The binder covers a patch of short strands and adjoining loops on an OsmC family peroxiredoxin from Chloroflexota. The strands present a mix of hydrophobic and positively charged side chains, and the loops are rich in glycine.

Target sequence, possibly a single domain of the protein: MSALDHYLERKSAVLAQRRADFIASPEKATVRIQARSWVAGETGARPVKMGETLFITDSSPALAGHGLGPTAPEMLLGALASCLVHTYLIQAVLLSIPLESVEVEVHGAVPMGGVVGLPYEKPPQIEEIAYTAHVRSSASPEAIARMHQAVEETCPVLNTLRFPTKVVRREA

Starting design, an 82-residue minibinder: NPKKEKLRALIETLKNIFKFLQDENGSDEDAEKKFNKIIKSAEKSLDKDKYDDVIKDLKDLTGFFSKHPVLVPQIYSILDNV

Backbone model:
């Protein structure tokens, strides 16, 4: 029994409890999250606080940064990779699929011209976002295919990126 | 000099974060005095291009961020790769 099997057994019990809780109190099924960032004085680095977690983000020297931490586009791809890995763990439990390991790679391309003030026809956005999931499982190919589909259907970060999501600027 | 620029940027960023945390959690005058003493030492060493002394001082500063377990390893990683 792998270390991941021990975690997935615990996750199964925890997810069952959460389903019962959300059925009994549907308002608890929505979790509020928040983040805050600011400019670190004259350096241009942007510390980020996500809940209680604090770390530094920065730009490369090509954009007048110092490489003190990941860039915002890198953080977006990292959030997608992390959420996809976690959704594989969730779906392995929900579908009763044995999962020995999972790793996700994510790639994308940032069109920098419009970001730096050159003309553009559409707003700059990260393009060619693609991921590869490296799954090791003793399950049948058909079961693994069902897991891939369930992950694609239920990953919140993936769905936020591939479906229109309204973002609103509010007055300070 | 890229190494010097990176170390100066880290010093100024940590000063900014420390101020943010003091504002969020309430000022601690004793901690601020100790923090600023190490910062002044690091700035003096940096002005003299004594980079190993700067790195040592900045590692000592991690004690002021002990409640931030993600930031502390990040500081060590920056310093190990400068």
């Amino acid at each position: 029994m792998s270390a991941l099997d021990h975690y997935l057994e615990r996750k199964s019990a925890v997810l069952a409890q959460r389903r019962a809780d959300f059925i009994a109190s549907p308002e608890k099924a929505t979790v509020r999250i928040q983040a805050r960032s600011w400019v670190a004085g004259e350096t241009g680095a942007r510390p980020v606080k996500m809940g209680e977690t604090l770390f530094i983000t920065d730009s490369s020297p090509a954009l007048a940064g110092h490489g003190l931490g990941p860039t915002a586009p890198e953080m977006l791809l990292g959030a997608l990779a992390s959420c996809l890995v976690h959704t594989y763990l969730i779906q392995a439990v929900l579908l009763s699929i044995p999962l020995e390991s999972v790793e996700v790679e994510v790639h994308g391309a940032v069109p920098m011209g419009g970001v730096v003030g050159l003309p553009y026809e559409k707003p700059p956005q990260i393009e060619e976002i693609a991921y590869t999931a490296h799954v090791r499982s003793s399950a049948s190919p058909e079961a693994i295919a069902r897991m891939h589909q369930a992950v694609e259907e239920t990953c919140p970060v993936l769905n936020t990126l591939r479906f229109p999501t309204k973002v609103v600027r509010r007055e300070a | 000099n890229p190494k010097k620029e990176k170390l100066r940027a880290l010093i100024e960023t940590l000063k900014n974060i420390f101020k943010f945390l003091q504002d969020e959690n309430g000022s601690d005058e004793d901690a601020e005095k100790k923090f600023n003493k190490i910062i002044k030492s690091a700035e003096k060493s940096l002005d003299k291009d004594k980079y190993d002394d700067v790195i040592k001082d900045l590692k000592d500063l991690t004690g002021f961020f002990s409640k931030h377990p993600v930031l502390v390893p990040q500081i060590y990683s920056i310093l190990d790769n400068v």

The binder's first helix lies across target Trp38, Thr43, Pro47 and Ile56, while its fourth helix meets target Thr53, Leu54, Ile56 and Leu68. All structures and binding effects here are computed estimates that only experiments could confirm. Every swap is made in the binder, and each variant is compared with the parent sequence, the best design up to that point.

## Variant 1: Phe20His

If we introduce Phe20His, the prediction is steady binding. The phenylalanine rests against target Arg36 and Trp38. Histidine keeps a ring beside the tryptophan and hydrogen-bonds to the arginine, which may offset its lower hydrophobicity. The parent sequence stays.

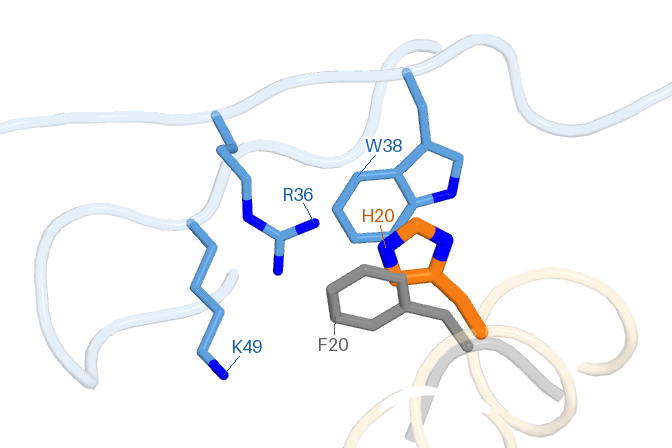
Phe20His beside target Arg36, Trp38 and Lys49, with the old side chain in gray, the new one in orange and the target in blue. Only one of the repeated predictions is pictured each time, with dashes for its possible hydrogen bonds; the text follows the consensus of the predictions, so the two can differ.

## Variant 2: Asn16Ser, Pro73Ser, Tyr76Phe

For this binder, combining Asn16Ser, Pro73Ser and Tyr76Phe is predicted to help binding. Serine, like asparagine, hydrogen-bonds to target Trp38 and touches Ala40. Positions 73 and 76 make no lasting target contact before or after, but their neighbors Val70 and Gln74 now reach target Phe55. Binder Thr13 loses its hydrogen bond to target Thr43, and binder Glu24 its salt bridge to target Arg36.

Removing a proline could let the fourth helix settle differently, but no swap can be credited alone. All three are carried forward.

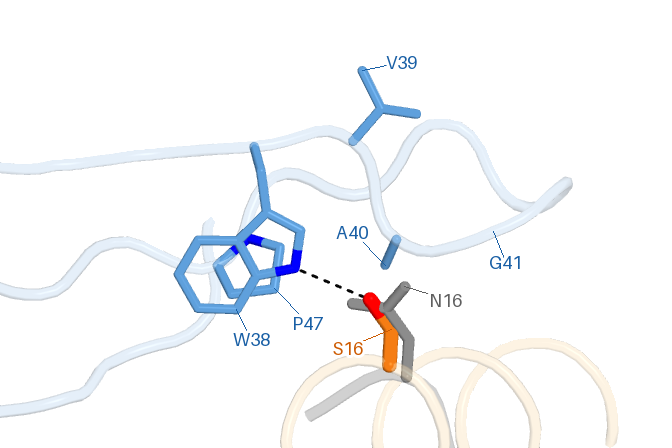
Asn16Ser near target Trp38, Ala40 and Gly41.

## Variant 3: His68Tyr

His68Tyr is computed to be favorable for binding. From a binder loop, histidine touches only target Leu54, whereas tyrosine also reaches Lys49. The larger ring plausibly covers more of the leucine and the lysine's hydrocarbon stem. The gain comes even though the fourth helix lets go of target Phe55. Tyr68 joins the parent sequence.

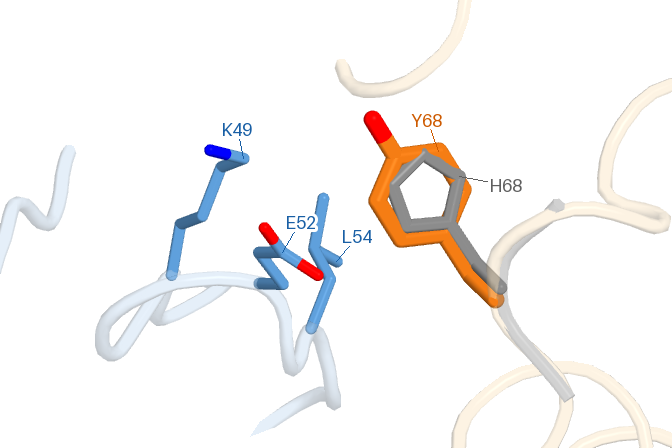
His68Tyr with target Lys49, Glu52 and Leu54.

## Variant 4: Ala9Pro, Gln74Leu, Ile78Val

Set against the parent sequence, the variant with Ala9Pro, Gln74Leu and Ile78Val is predicted to bind far worse. Leucine touches target Phe55 and Ile56 but cannot make the glutamine's hydrogen bonds to the backbone of target Ile56 and Leu68. The shorter valine nearly loses target Leu68, and binder Lys6 loses it too. Proline keeps the alanine's contacts with target Thr43 and His66 but may strain the helix. Any of these could contribute, and none of the swaps is kept.

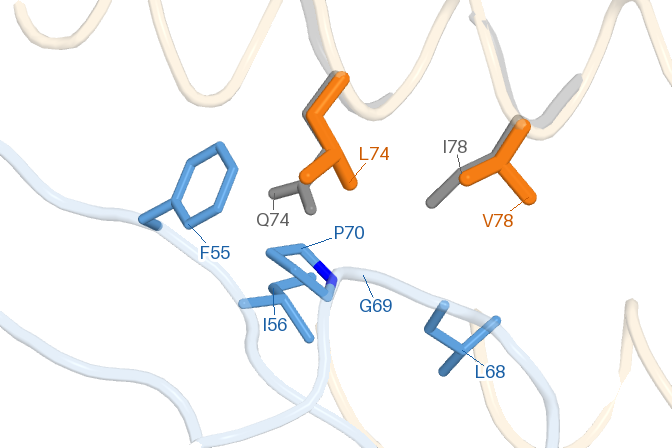
Gln74Leu and Ile78Val near target Phe55, Ile56 and Leu68.

## Variant 5: Phe20Leu

With Phe20Leu, the model predicts looser binding. In the current parent sequence, the ring spans target Arg36, Trp38 and Lys49, while leucine reaches only Trp38. Leucine may suit the site's shape less well, though the lost contacts need not be the cause. Phe20 stays.

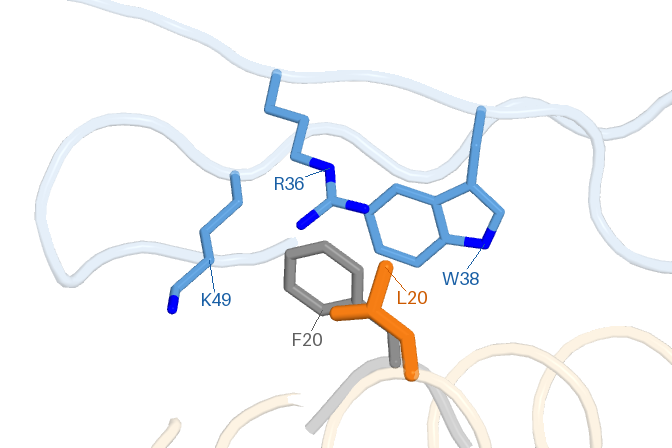
Phe20Leu against target Arg36, Trp38 and Lys49.

## Variant 6: Glu5Asp, Ala9Asp, Leu71Ala

Together, Glu5Asp, Ala9Asp and Leu71Ala are expected to hinder binding severely. Asp5 touches target His66 more than glutamate does, and Asp9 hydrogen-bonds to it. Ala71 still meets target Leu54, but loses the leucine's backbone hydrogen bond to that residue and its contact with target Ile56. A hydrophobic gap and a partly buried charge are both plausible costs. The set is dropped.

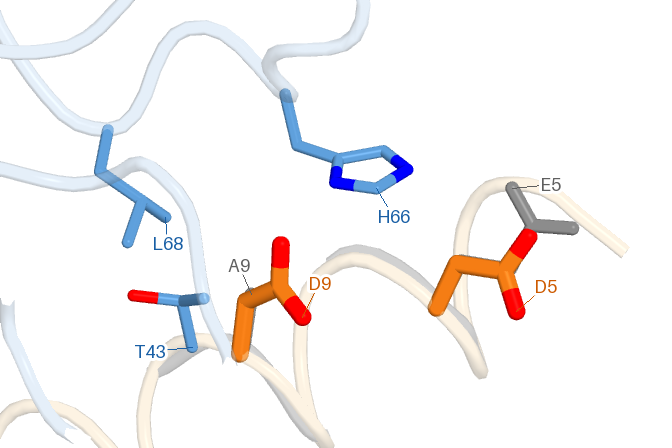
Glu5Asp and Ala9Asp near target Thr43, His66 and Leu68.

## Variant 7: Leu61Val

Leu61Val is predicted to be neutral for binding. The position lies in the third helix, and neither side chain holds a contact with the target. Binder Tyr68 slips off target Lys49 at no clear cost, so that contact may not be the whole of the tyrosine's benefit. The parent sequence is unchanged.

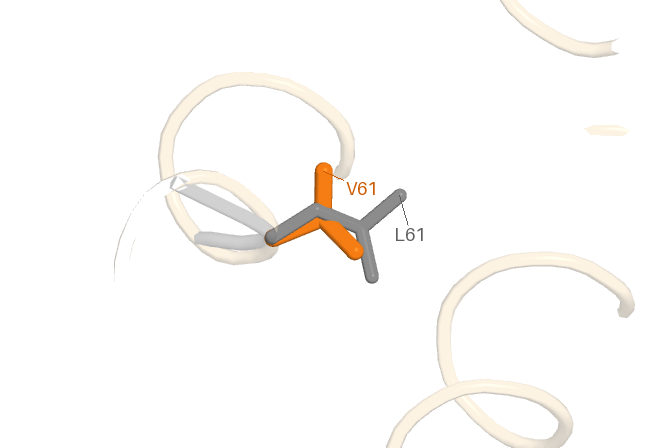
Leu61Val, with no target residue close enough to draw.

## Variant 8: Ala9Asn, Thr13Leu, Phe20Asp

The variant carrying Ala9Asn, Thr13Leu and Phe20Asp is judged a far worse binder than the parent sequence in the prediction. Asn9 hydrogen-bonds to target His66 but leaves Thr43. Leu13 keeps target Ile56 and trades Ala40 for Ala45 and Pro47. Asp20 replaces broad ring contact with a hydrogen bond to target Trp38, while binder Ser16 shifts its bond from that tryptophan to the target's Gly41 backbone. The new polar contacts seem poor compensation for the rearrangement, and all three swaps are discarded.

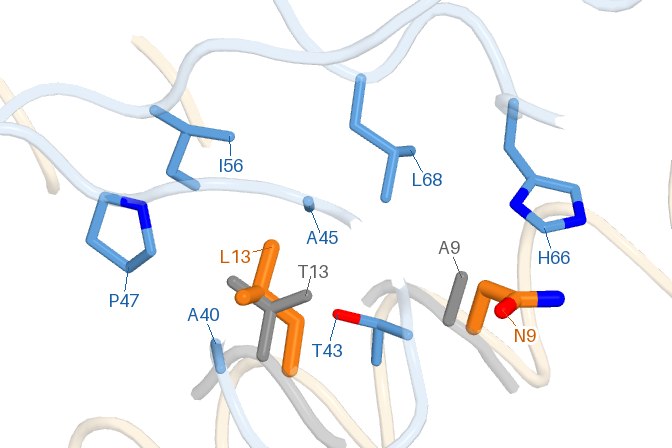
Ala9Asn and Thr13Leu among target Thr43, Pro47, Ile56 and His66.

## Variant 9: Ala9Val

If we introduce Ala9Val, predicted binding holds steady. Valine keeps the contacts with target Thr43 and His66 and adds Leu68. There seems to be room for a slightly larger nonpolar group, but no reward for it, so Ala9 remains.

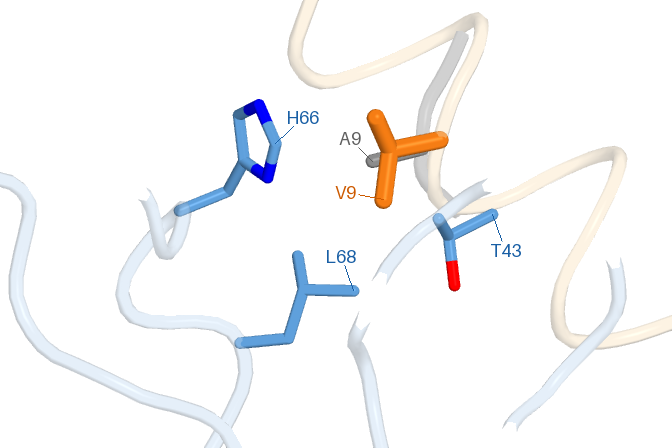
Ala9Val beside target Thr43, His66 and Leu68.

## Variant 10: Phe20Val

For this binder, Phe20Val is modelled as binding-neutral. Valine keeps target Trp38 and gives up Arg36 and Lys49, while binder Tyr68 picks up target Glu52. An aromatic ring is therefore not essential in the predictions. Leucine loses the same partners and fares worse, a difference that position 20's contacts do not explain. Phe20 is retained.

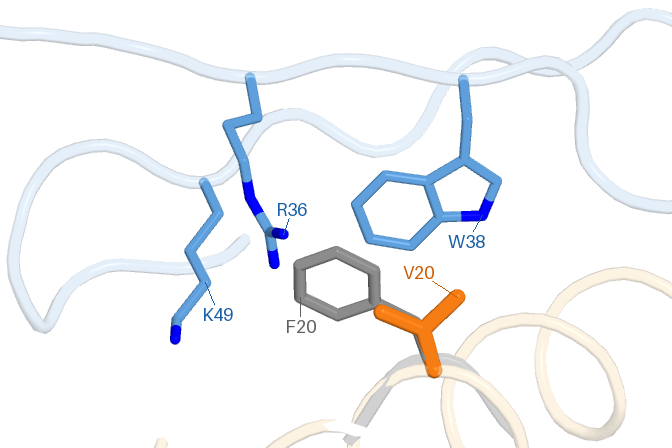
Phe20Val facing target Arg36, Trp38 and Lys49.

## Variant 11: Lys6Ser

Lys6Ser is predicted to be unfavorable for binding. Lysine lies against target Leu68, probably through its long hydrocarbon stem, whereas serine only grazes Leu68 and His66. Renewed contact between the fourth helix and target Phe55 does not make up the difference. Lys6 stays.

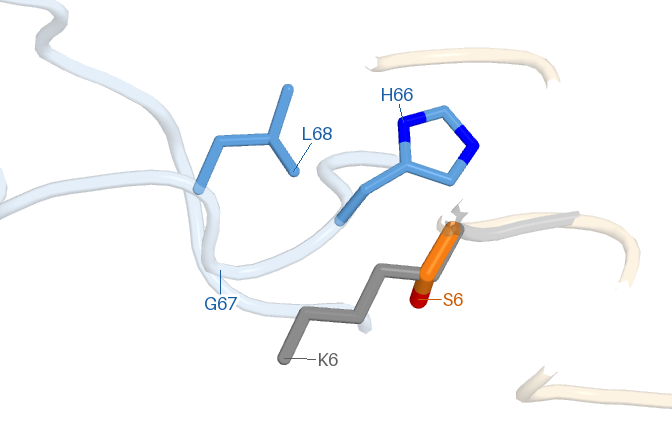
Lys6Ser near target His66, Gly67 and Leu68.

## Variant 12: Ile17Asp, Leu21Ser, Val70Glu

Compared with the parent sequence, the Ile17Asp, Leu21Ser and Val70Glu variant has far worse computed binding. Asp17 loses target Ile56 and holds a charge against Pro47 and Leu54, where isoleucine offers a matching nonpolar surface. Ser21 gives up a faint contact with target Leu54, and Glu70 still meets target Thr53. Stripping water from the aspartate is a likely cost, though the swaps are not separated. None is kept.

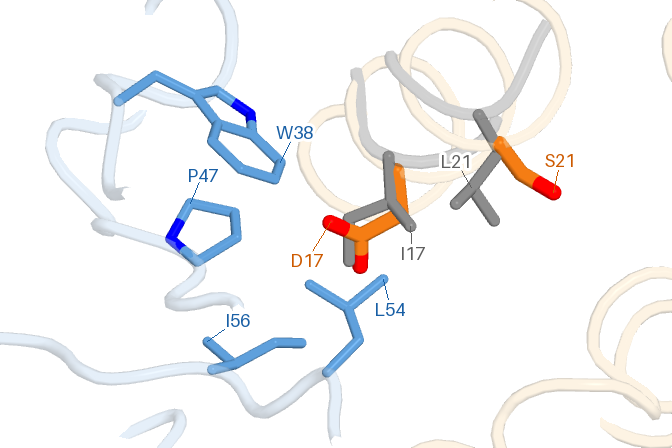
Ile17Asp and Leu21Ser over target Pro47, Leu54 and Ile56.

## Variant 13: Lys6Arg, Ala9Asp, Phe20Met

With Lys6Arg, Ala9Asp and Phe20Met, we expect much looser binding. Arginine leaves target Leu68 to hydrogen-bond with the backbone of His66 and Gly67. Asp9 again bonds to target His66, and methionine keeps target Arg36 and Trp38 but not Lys49. Both variants containing Asp9 fare badly, which makes it suspect without isolating it. The parent sequence stands.

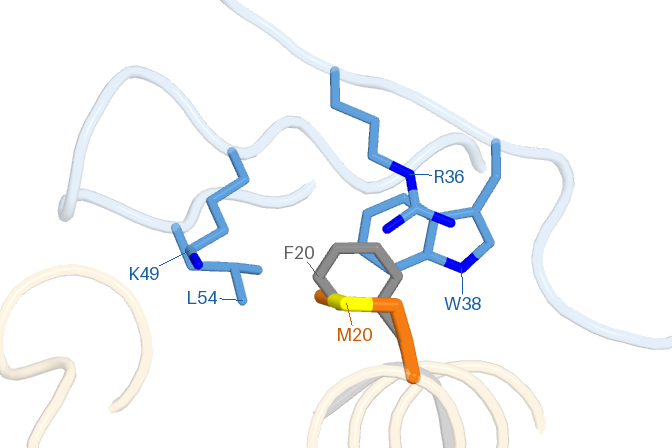
Phe20Met alongside target Arg36, Trp38 and Lys49.

## Variant 14: Glu12Met, Ile17Leu, Phe20Val

In combination, Glu12Met, Ile17Leu and Phe20Val hinder predicted binding. Met12 adds target Glu42 to the existing Thr43 contact, Leu17 trades target Leu54 for Trp38, and Val20 again touches only that tryptophan. Binder Ser16 loses its hydrogen bond to target Trp38. Since Phe20Val alone is neutral, the cost probably comes from the other swaps or from the combination. The set is not adopted.

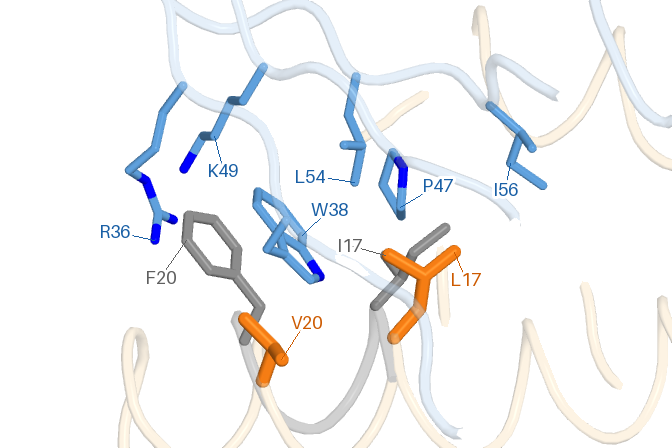
Ile17Leu and Phe20Val around target Trp38, Pro47, Leu54 and Ile56.

## Variant 15: Gln74Phe

Gln74Phe is computed to be strongly unfavorable for binding. The ring touches target Ile56 and Pro70, but the hydrogen bonds to the backbone of target Ile56 and Leu68 disappear. Covering backbone polar groups without offering them a partner is usually costly, and the same reading fits the earlier variant with Leu74. Gln74 stays.

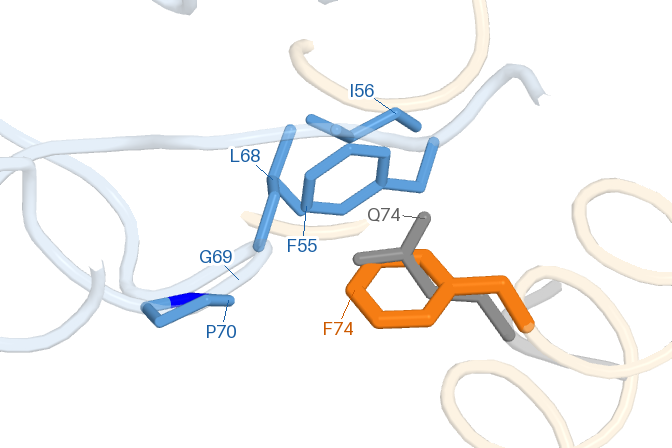
Gln74Phe between target Ile56, Leu68 and Pro70.

## Variant 16: Val70Ser

Next to the parent sequence, the Val70Ser variant is predicted to bind worse. Valine sits against target Thr53, while serine only brushes Thr53, Leu54 and Phe55. The smaller, polar side chain probably covers this strand less well. Val70 is retained.

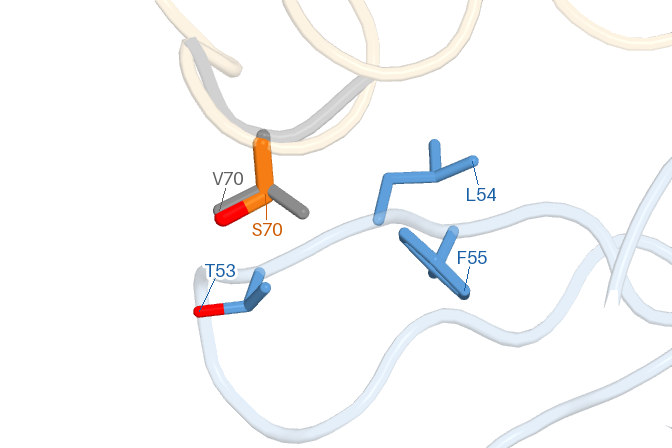
Val70Ser along target Thr53, Leu54 and Phe55.

## Variant 17: Leu10Phe

If we introduce Leu10Phe, the forecast is looser binding. Leucine makes only glancing contact with target Ile56 and Leu68, and phenylalanine sits more firmly on the latter. The contacts do not explain the loss, although the bulkier ring might disturb the binder's own packing. Leu10 remains.

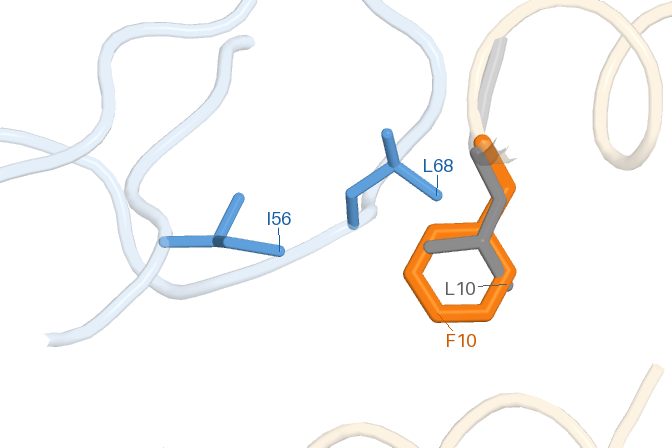
Leu10Phe next to target Ile56 and Leu68.

## Variant 18: Ala9Gly

For this binder, Ala9Gly is predicted to hinder binding. Without the methyl group, contact with target Thr43 and His66 becomes marginal, and glycine also tends to loosen a helix. With valine tolerated, the position seems to need a small side chain to fill it. Ala9 stays.

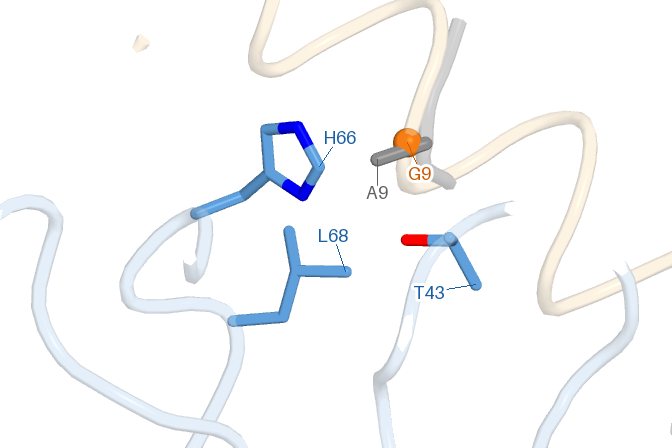
Ala9Gly opposite target Thr43, His66 and Leu68.

## The resulting design

The best design is variant 3, carrying Asn16Ser, His68Tyr, Pro73Ser and Tyr76Phe. It is predicted to bind far better than the starting design, with a confidently modelled interface.

Final sequence: NPKKEKLRALIETLKSIFKFLQDENGSDEDAEKKFNKIIKSAEKSLDKDKYDDVIKDLKDLTGFFSKYPVLVSQIFSILDNV

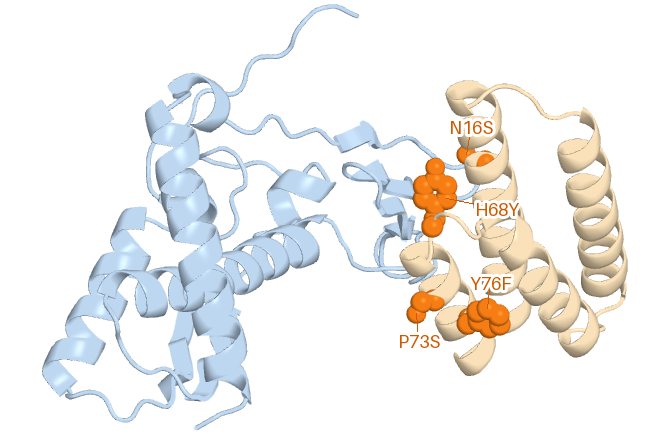
The final complex, with the target in pale blue, the binder in pale orange and the side chains that differ from the start as orange spheres.

## What this target wants

The predictions favor nonpolar cover over target Pro47, Leu54 and Ile56, supplied by binder Ile17 and Leu71, with Tyr68 at the edge by target Leu54 and Lys49. Tyrosine there is the only improvement traced to a single swap. Beside this patch, they clearly favor Gln74, whose amide can pair with the backbone of target Ile56 and Leu68.

Around that center, the models prefer a long side chain like Lys6 against target Leu68, a small nonpolar one at position 9 against target Thr43 and His66, and Val70 on target Thr53. Position 20, facing target Trp38, accepts phenylalanine, histidine or valine, but leucine does worse. Binder Ser16 also hydrogen-bonds to that tryptophan, and binder Glu24 forms a salt bridge with target Lys49, though neither is tested alone.

The predictions argue against hydrophobic replacements for Gln74, serine at 6 or 70, glycine at 9 and phenylalanine at 10. Aspartate at 9, 17 or 20 and alanine at 71 also look risky, on the weaker evidence of combined swaps. Extra hydrogen bonds to target His66 appear only in variants predicted to bind far worse, so a new contact is not enough reason to keep a swap.